# Tuning a nanobody against a Bacteroidota histidine kinase

The target was a histidine kinase from Bacteroidota, possibly just one domain of this signalling enzyme. The site combined a helical surface (Ala77, Lys78, Val81, Phe89, Lys90, Lys93, Asp97 and Ala98), a strand from Phe102 to Glu106, and the loop residues Asn100 and Phe123.

Target sequence: MTEVDKSTEHIDFKFYHNFNGHQIQNKQVEVTLYRILQEGINNIFKYSKATKVDIQLKSYEDIYMLTIEDNGIGFDAKKVVKENSGLGFKGIKNRLDAINGFLEIESQEGRGTTLLIEIKKDF

Starting nanobody: QVQLVETGGGLVQAGGSLRLSCAASGNTDDISTMGWYRQAPGKQRELVAAINIAGGTRYADSVQGRFTISRDNAKNAVYLQMNSLTPEDTAVYFCNAVNGIRIKGSDEAEYWGQGTQVTVSS

The predicted pose of the binder on its target:
Amino acid sequence: MTEVDKSTEHIDFKFYHNFNGHQIQNKQVEVTLYRILQEGINNIFKYSKATKVDIQLKSYEDIYMLTIEDNGIGFDAKKVVKENSGLGFKGIKNRLDAINGFLEIESQEGRGTTLLIEIKKDF
Amino acid sequence: QVQLVETGGGLVQAGGSLRLSCAASGNTDDISTMGWYRQAPGKQRELVAAINIAGGTRYADSVQGRFTISRDNAKNAVYLQMNSLTPEDTAVYFCNAVNGIRIKGSDEAEYWGQGTQVTVSS
């Protein structure tokens, strides 16, 4: 009964990676990206009501780029960042601060959310 | 909005030292990396040194071993100690600060000071 209800909450995850011949060669960056993915996916399960999640990890000559995109309910990004409320973005920023990365947020109520993480390779 | 104010520039003889200071004011809560860039006449602006909140540093090859960047997170201030100066170090030095959280479509991702002149005479 309740297990059938859980199957209706299925999220279709797609993971794409393209290193363009530029493998991740920094363990701190690799661990940080993994932790950010864990936190982002957890937030999607808890809050987004998404049915699809697209995750893209790209490695270029000078940067790593992680994009987490969902088709959920979204939020007012300006309000959430201004108020420092409650979706874990301060934690993501804290993880990125030590490795010269940043978080860019695109979200709006009634539309999905895109998180873009960019990390410079030669900090 | 963040405002950056540099101090400490001036004229110095080759072999001498200077210390630059930069203080950030305004809404500084999202600042991540701070640093110094320089621009000599007729040249492109180039990175001199950068420092993140955890104290990790990066230096241009041309200043490695002579310049030291440091940061006081409580004061939102960054400092550049410049030793063994040569005429090639003559430039306008700019303080830079970068936000670690950005909203797509926002203009506020990066901030620059007005610059301070450093002149090294031979």

Every structure and binding verdict here came from computation, not from experiment. Residues are numbered sequentially along each chain, not by an antibody scheme. Each trial mutated the working design, meaning the best nanobody so far, and was compared with it.

## Trial 1: Position 104

The first mutation put arginine in place of the binder's Lys104. In CDR3, this lysine lay against the target's Glu104, formed a salt bridge with Glu106 and shared a backbone hydrogen bond with Ile105.

Predicted binding was essentially unchanged, so lysine stayed. Arginine kept the backbone bond and moved the salt bridge to Glu104, while the binder's Thr33 lost its hydrogen bond to the target's Asn100. Either positive side chain seemed to suit this acidic patch.

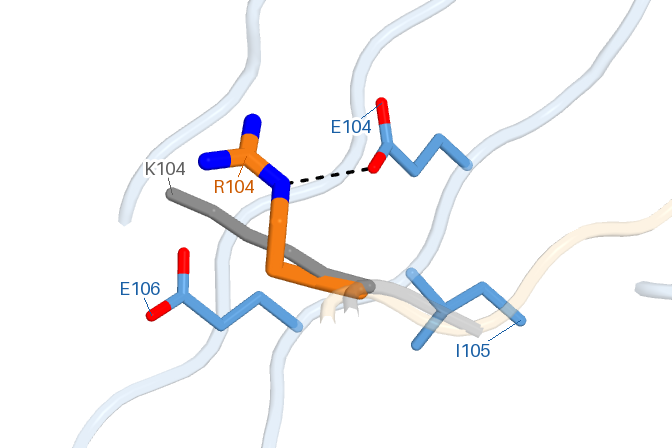
Arginine (orange) in place of Lys104 (gray), with the target's Glu104, Ile105 and Glu106 in blue. Dashes in these pictures mark polar contacts in a single prediction; the text goes by what most predictions agree on, which may be fewer bonds.

## Trial 2: Positions 33 and 52

Asparagine went in place of Thr33 in CDR1, and glycine in place of Asn52 in CDR2. Thr33 had hydrogen-bonded to the target's Asn100, while Asn52 bonded to the backbone of Ala98 and rested against Phe123.

The pair came out behind in the prediction and was dropped. Asn33 preserved its bond, but Gly52 made no lasting contact, and the binder's Ala54 left the target's Ala98. Removing the side chain at 52 was the likelier cause, though neither mutation was tested alone.

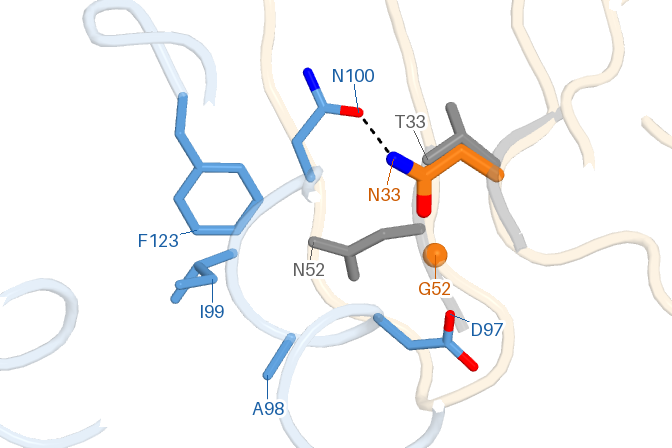
Asn33 and Gly52 in place of threonine and asparagine, near the target's Ala98, Asn100 and Phe123.

## Trial 3: Positions 102 and 103

This trial placed lysine at the binder's Arg102 and leucine at Ile103, both in CDR3. The arginine had lain against the target's Phe102 and Glu104, with backbone bonds to Leu103 and Ile105. The isoleucine touched Ala77, Lys78 and Val81.

The variant was predicted to bind far more weakly and was discarded. It could not be placed reliably on the target. Charge and hydrophobicity were conserved, so side-chain shape may have mattered at one or both positions.

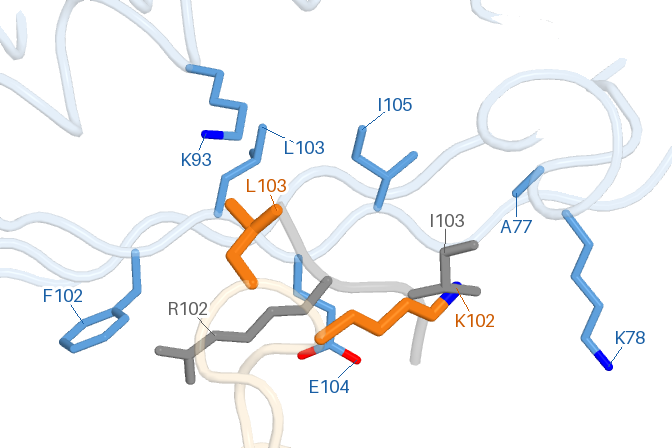
Lysine and leucine in place of Arg102 and Ile103, with the target's Ala77, Lys78, Phe102 and Glu104.

## Trial 4: Position 58

Histidine was tried in place of Arg58, a CDR2 residue that leaned on the target's last residue, Phe123.

The prediction came out level, and arginine remained. Histidine touched the same phenylalanine, which suggested that this contact did not require arginine's length or full charge.

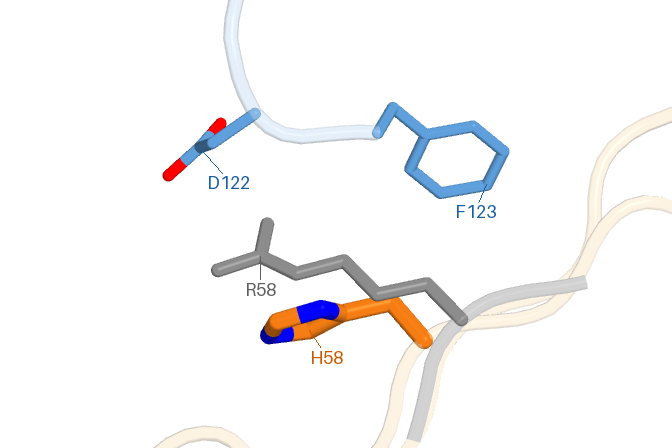
Histidine in place of Arg58, beside the target's Asp122 and Phe123.

## Trial 5: Position 101

Next came valine in place of Ile101, whose side chain nestled in CDR3 against the target's Val81, Phe89 and Lys93.

This was predicted to diminish binding sharply, so isoleucine stayed. Valine still touched Lys93 and met the target's Leu103 and Ile105, but lost Val81 and Phe89. The binder's Ser32 and Ala54 also let go of Asp97 and Ala98, respectively. One carbon shorter, valine probably could not fill the hydrophobic patch in the same way.

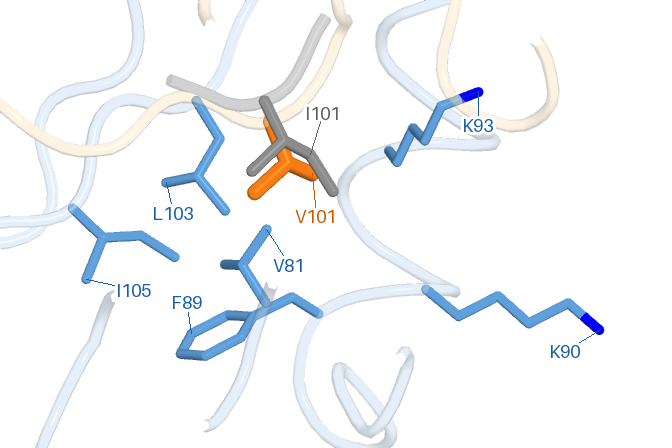
Valine in place of Ile101, among the target's Val81, Phe89, Lys93, Leu103 and Ile105.

## Trial 6: Positions 102 and 104

The binder received phenylalanine in place of Arg102 and tryptophan in place of Lys104. Both original residues had bonded to the backbone of the target's strand and touched its Glu104, and the lysine also paired with Glu106.

The variant fell far behind in the prediction and was set aside. No dependable binding arrangement emerged. Trading two flexible, positive side chains for bulky rings plausibly spoiled the match to the glutamates.

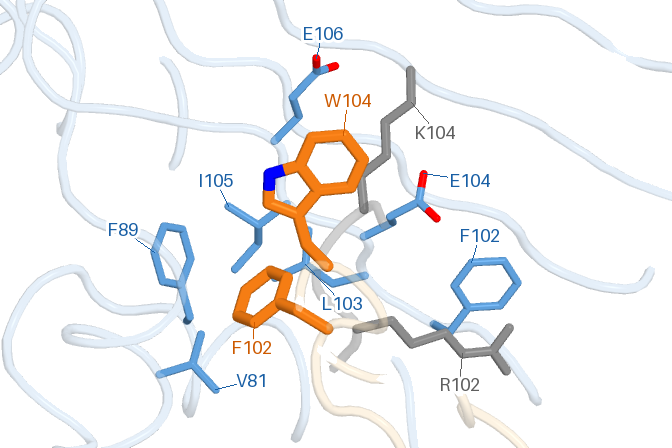
Phenylalanine and tryptophan in place of Arg102 and Lys104, overlaid near the target's Phe102, Glu104 and Glu106.

## Trial 7: Position 31

Proline was introduced in place of Ile31, whose backbone in CDR1 hydrogen-bonded to the target's Lys93.

The mutant was predicted to bind more weakly and was not kept. Pro31 had no steady contact, and the binder's Asp30 took over the backbone bond to Lys93. Proline's rigid ring may have pushed the loop into a less favorable shape.

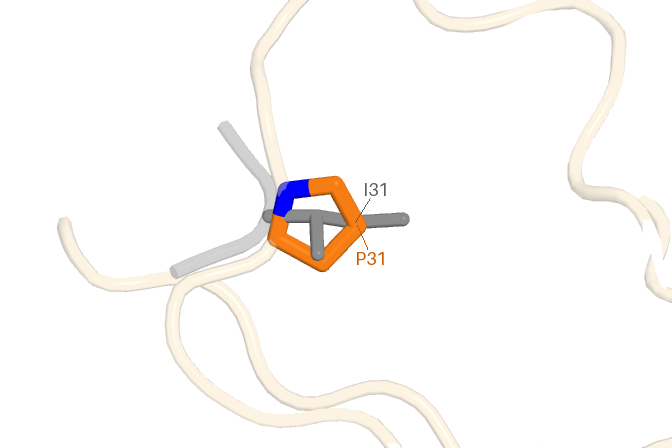
Proline in place of Ile31, with no target residue close enough to draw.

## Trial 8: Position 100

This mutation put aspartate in place of the binder's Gly100, a CDR3 residue joined backbone to backbone with the target's Leu103.

Predicted binding diminished greatly, and glycine was retained. The complex had no trustworthy model. A side chain may have crowded the close approach of the two backbones, or ruled out a bend that glycine allowed.

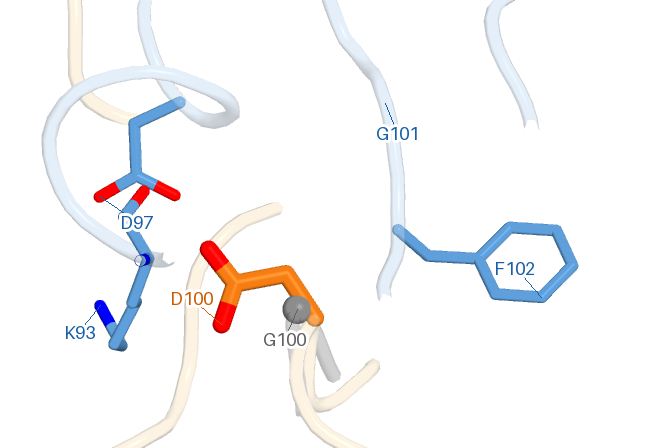
Aspartate in place of Gly100, near the target's Lys93, Asp97, Gly101 and Phe102.

## Trial 9: Position 58

Lysine was tried in place of Arg58, the binder residue resting on the target's Phe123.

The mutation was predicted to boost binding and entered the working design. Lysine kept the Phe123 contact, and the hydrogen bond to the target's Asn100 passed from the binder's Thr33 to Asn52. The slimmer side chain may have let CDR2 settle differently, although the contacts did not clearly explain the gain.

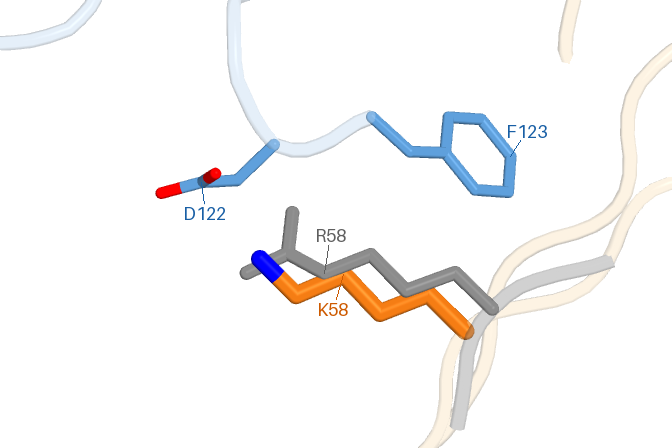
Lysine in place of Arg58, beside the target's Asp122 and Phe123.

## Trial 10: Position 100

Leucine went in place of the binder's Gly100, at the backbone bond to the target's Leu103.

The variant came out far behind in the prediction and was dropped. As with aspartate, its position on the target was uncertain. Since charged and hydrophobic replacements fared alike, the trouble was probably having a side chain there at all.

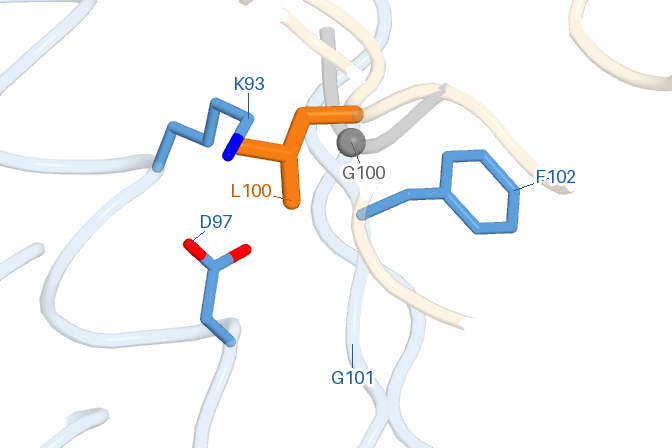
Leucine in place of Gly100, overlaid near the target's Lys93, Asp97, Gly101 and Phe102.

## Trial 11: Positions 30 and 33

CDR1 received asparagine in place of Asp30 and isoleucine in place of Thr33. In the working design, Asp30 formed a salt bridge with the target's Lys90, and Thr33 only grazed Asn100 and Phe123.

Predicted binding held steady, and neither mutation was kept. Asn30 gave up the salt bridge and merely brushed Val81 and Lys93, while Ile33 settled against Phe123. A loss and a gain may have cancelled, or both may have been minor.

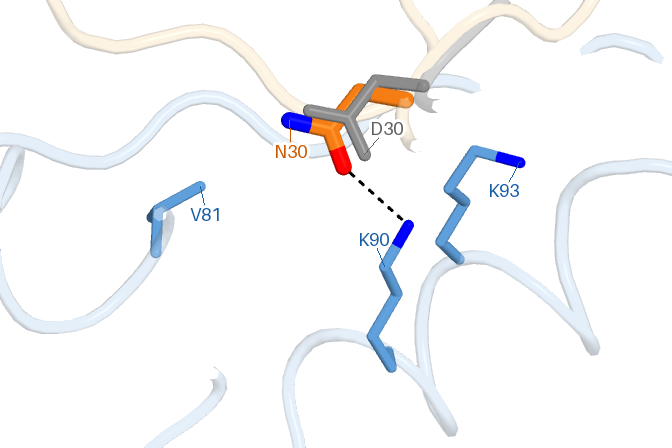
Asparagine in place of Asp30, near the target's Val81, Lys90 and Lys93.

## Trial 12: Position 51

Phenylalanine was put in place of Ile51, a CDR2 residue with no persistent target contact.

It was predicted to diminish binding severely and was discarded. No reliable placement was found, so contacts offered no explanation. This position commonly faces into a nanobody's core, where a larger ring could have distorted CDR2.

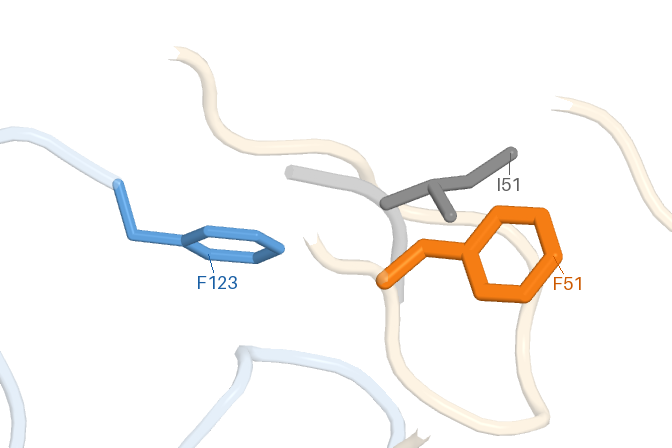
Phenylalanine in place of Ile51, with the target's Phe123.

## Trial 13: Positions 30 and 53

This trial combined asparagine in place of Asp30 with serine in place of Ile53. The aspartate had paired with the target's Lys90, and the isoleucine, in CDR2, had pressed against Asp97.

The variant was predicted to bind more tightly, and both mutations joined the working design. Ser53 hydrogen-bonded to Asp97, while Asn30 only skimmed Val81, Lys90 and Lys93. The binder's Ser32 lost its bond to Asp97, and Ile101 lost a contact with Lys90. A hydroxyl probably suited the carboxylate better than a hydrocarbon did, but the serine was never tested alone.

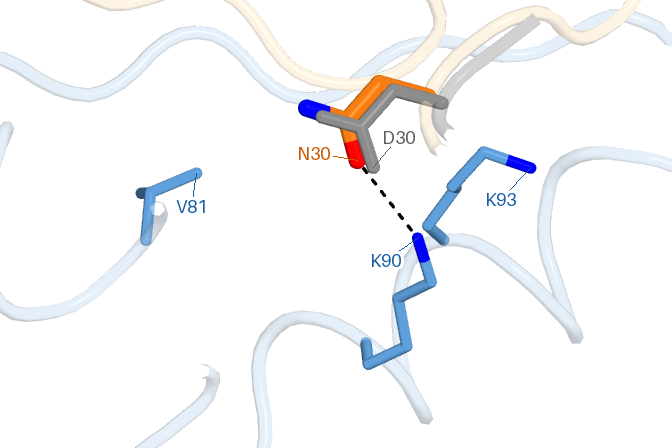
Asparagine in place of Asp30, with the target's Val81, Lys90 and Lys93.

## Trial 14: Positions 58 and 100

Tyrosine went in place of the binder's Lys58, and leucine in place of Gly100. These residues had touched the target's Phe123 and the backbone of Leu103, respectively.

The pair came out far behind in the prediction and was dropped. Again, no credible complex formed in the model. Leucine alone had done as much in trial 10, so little could be learned about tyrosine.

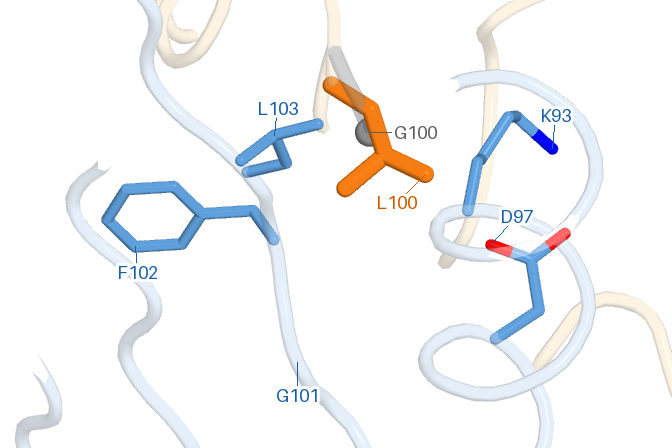
Leucine in place of Gly100, overlaid near the target's Asp97, Gly101, Phe102 and Leu103.

## Trial 15: Position 98

Isoleucine was tried in place of the binder's Val98, a CDR3 residue that made no regular contact with the target.

The prediction was effectively a tie, and valine remained. Isoleucine also stayed clear of the target, so its extra carbon apparently had little to offer.

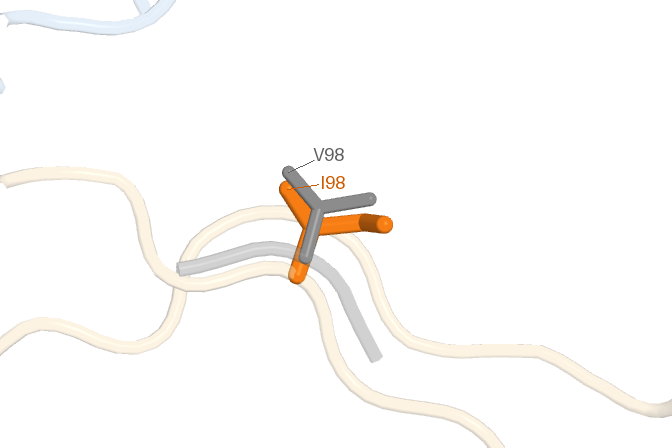
Isoleucine in place of Val98, with no target residue near enough to show.

## Trial 16: Positions 30 and 104

The binder received serine in place of Asn30 and arginine in place of Lys104. Asn30 had only brushed the target's Val81, Lys90 and Lys93. Lys104 had touched Glu104, paired with Glu106 and bonded to the backbone of Ile105.

Binding was predicted to stay about the same, so the working design stood. Ser30 grazed Lys93, and Arg104 kept the backbone bond while bridging both glutamates. The binder's Ser32 also met the target's Asp97, and Ile101 reached Leu103 and Ile105. The added salt bridge may have been worth little because surrounding water weakens exposed charge pairs.

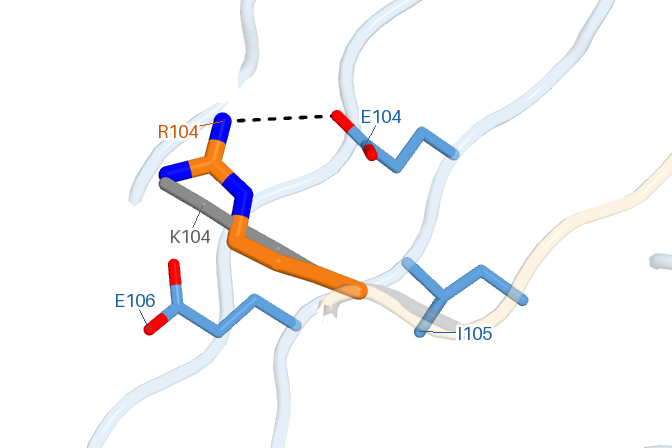
Arginine in place of Lys104, beside the target's Glu104, Ile105 and Glu106.

## Trial 17: Positions 52 and 102

Glycine went in place of the binder's Asn52, which rested on the target's Phe123, and lysine in place of Arg102. The arginine had lain against the target's Phe102 and Glu104, with backbone bonds to Leu103 and Ile105.

The variant was predicted to bind much more weakly and was discarded. Lys102 kept all the arginine's contacts, and the binder's Ile101 gained one with the target's Leu103, but Gly52 only grazed Asn100. Both mutations had appeared in losing pairs before, never alone. Lost packing at 52 or the absence of arginine's broad, flat tip could have been responsible.

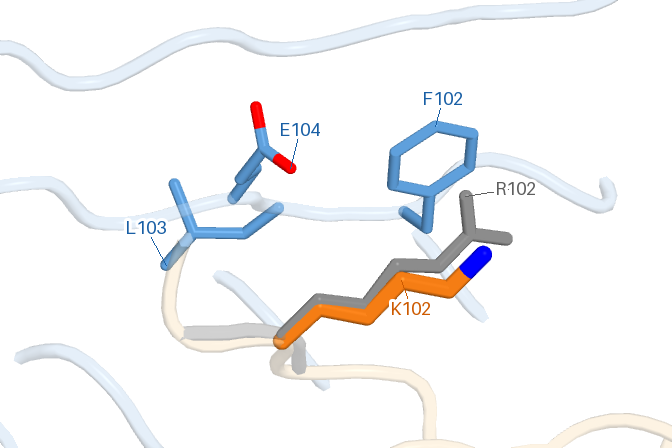
Lysine in place of Arg102, with the target's Phe102, Leu103 and Glu104.

## Trial 18: Position 109

Tyrosine was placed in CDR3 in place of Ala109, which had no steady contact with the target.

The mutant came out ahead in the prediction and became the working design. Tyr109 did not engage the target either, but the binder's Lys58 gained a hydrogen bond to the backbone of the target's Phe123. Tyrosine may have steadied the loop, though the contacts left the mechanism unclear.

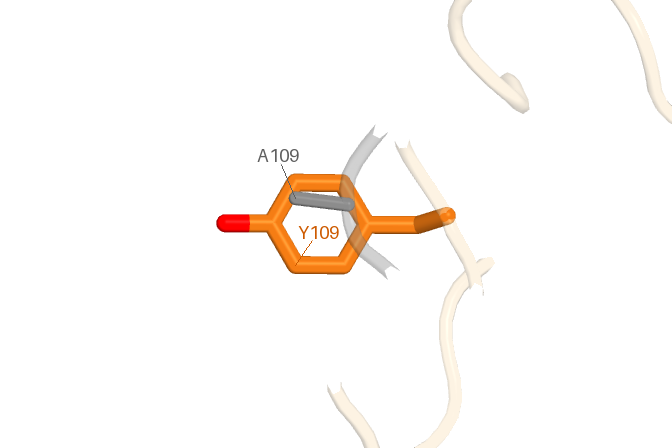
Tyrosine in place of Ala109 in an overlay, with no target residue close enough to draw.

## The final design

The best design carried Asn30, Ser53, Lys58 and Tyr109. It was predicted to bind far more tightly than the starting nanobody, with a confidently modelled interface.

Final sequence: QVQLVETGGGLVQAGGSLRLSCAASGNTDNISTMGWYRQAPGKQRELVAAINSAGGTKYADSVQGRFTISRDNAKNAVYLQMNSLTPEDTAVYFCNAVNGIRIKGSDEYEYWGQGTQVTVSS

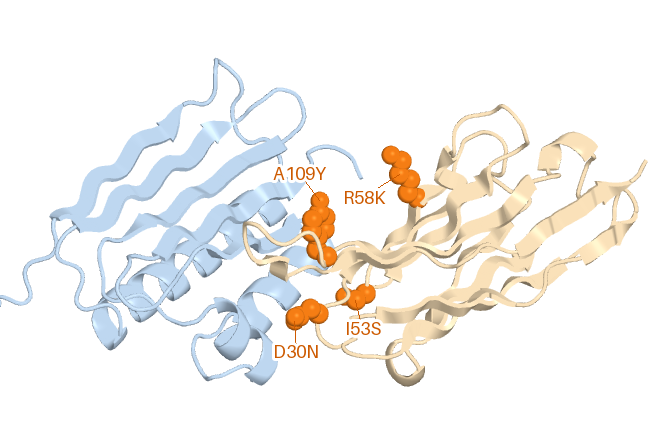
The final complex, with the target pale blue, the binder pale orange and the mutated side chains as orange spheres.

## What this target wanted from a binder

The predictions favored a CDR3 that paired backbone to backbone with the target's Leu103 and Ile105. On the binder, that meant glycine at 100, isoleucine at 101 to reach Val81 and Phe89, and lysine or arginine at 104 to face the glutamates. Arg102 and Ile103 were safest left alone, although they were only changed in pairs.

Around this core, the predictions favored lysine at 58 against the target's Phe123 and tyrosine at 109, away from the interface. They also supported, less directly, serine at 53 to bond with the target's Asp97 and asparagine at 52 to bond with Asp97 and Asn100. The binder's positions 30 and 98 appeared tolerant.

The changes to avoid, by prediction, were a side chain at 100, a shorter one at 101, aromatic rings at 102 and 104 together, proline at 31 and phenylalanine at 51. Both variants with glycine at 52 also fell behind.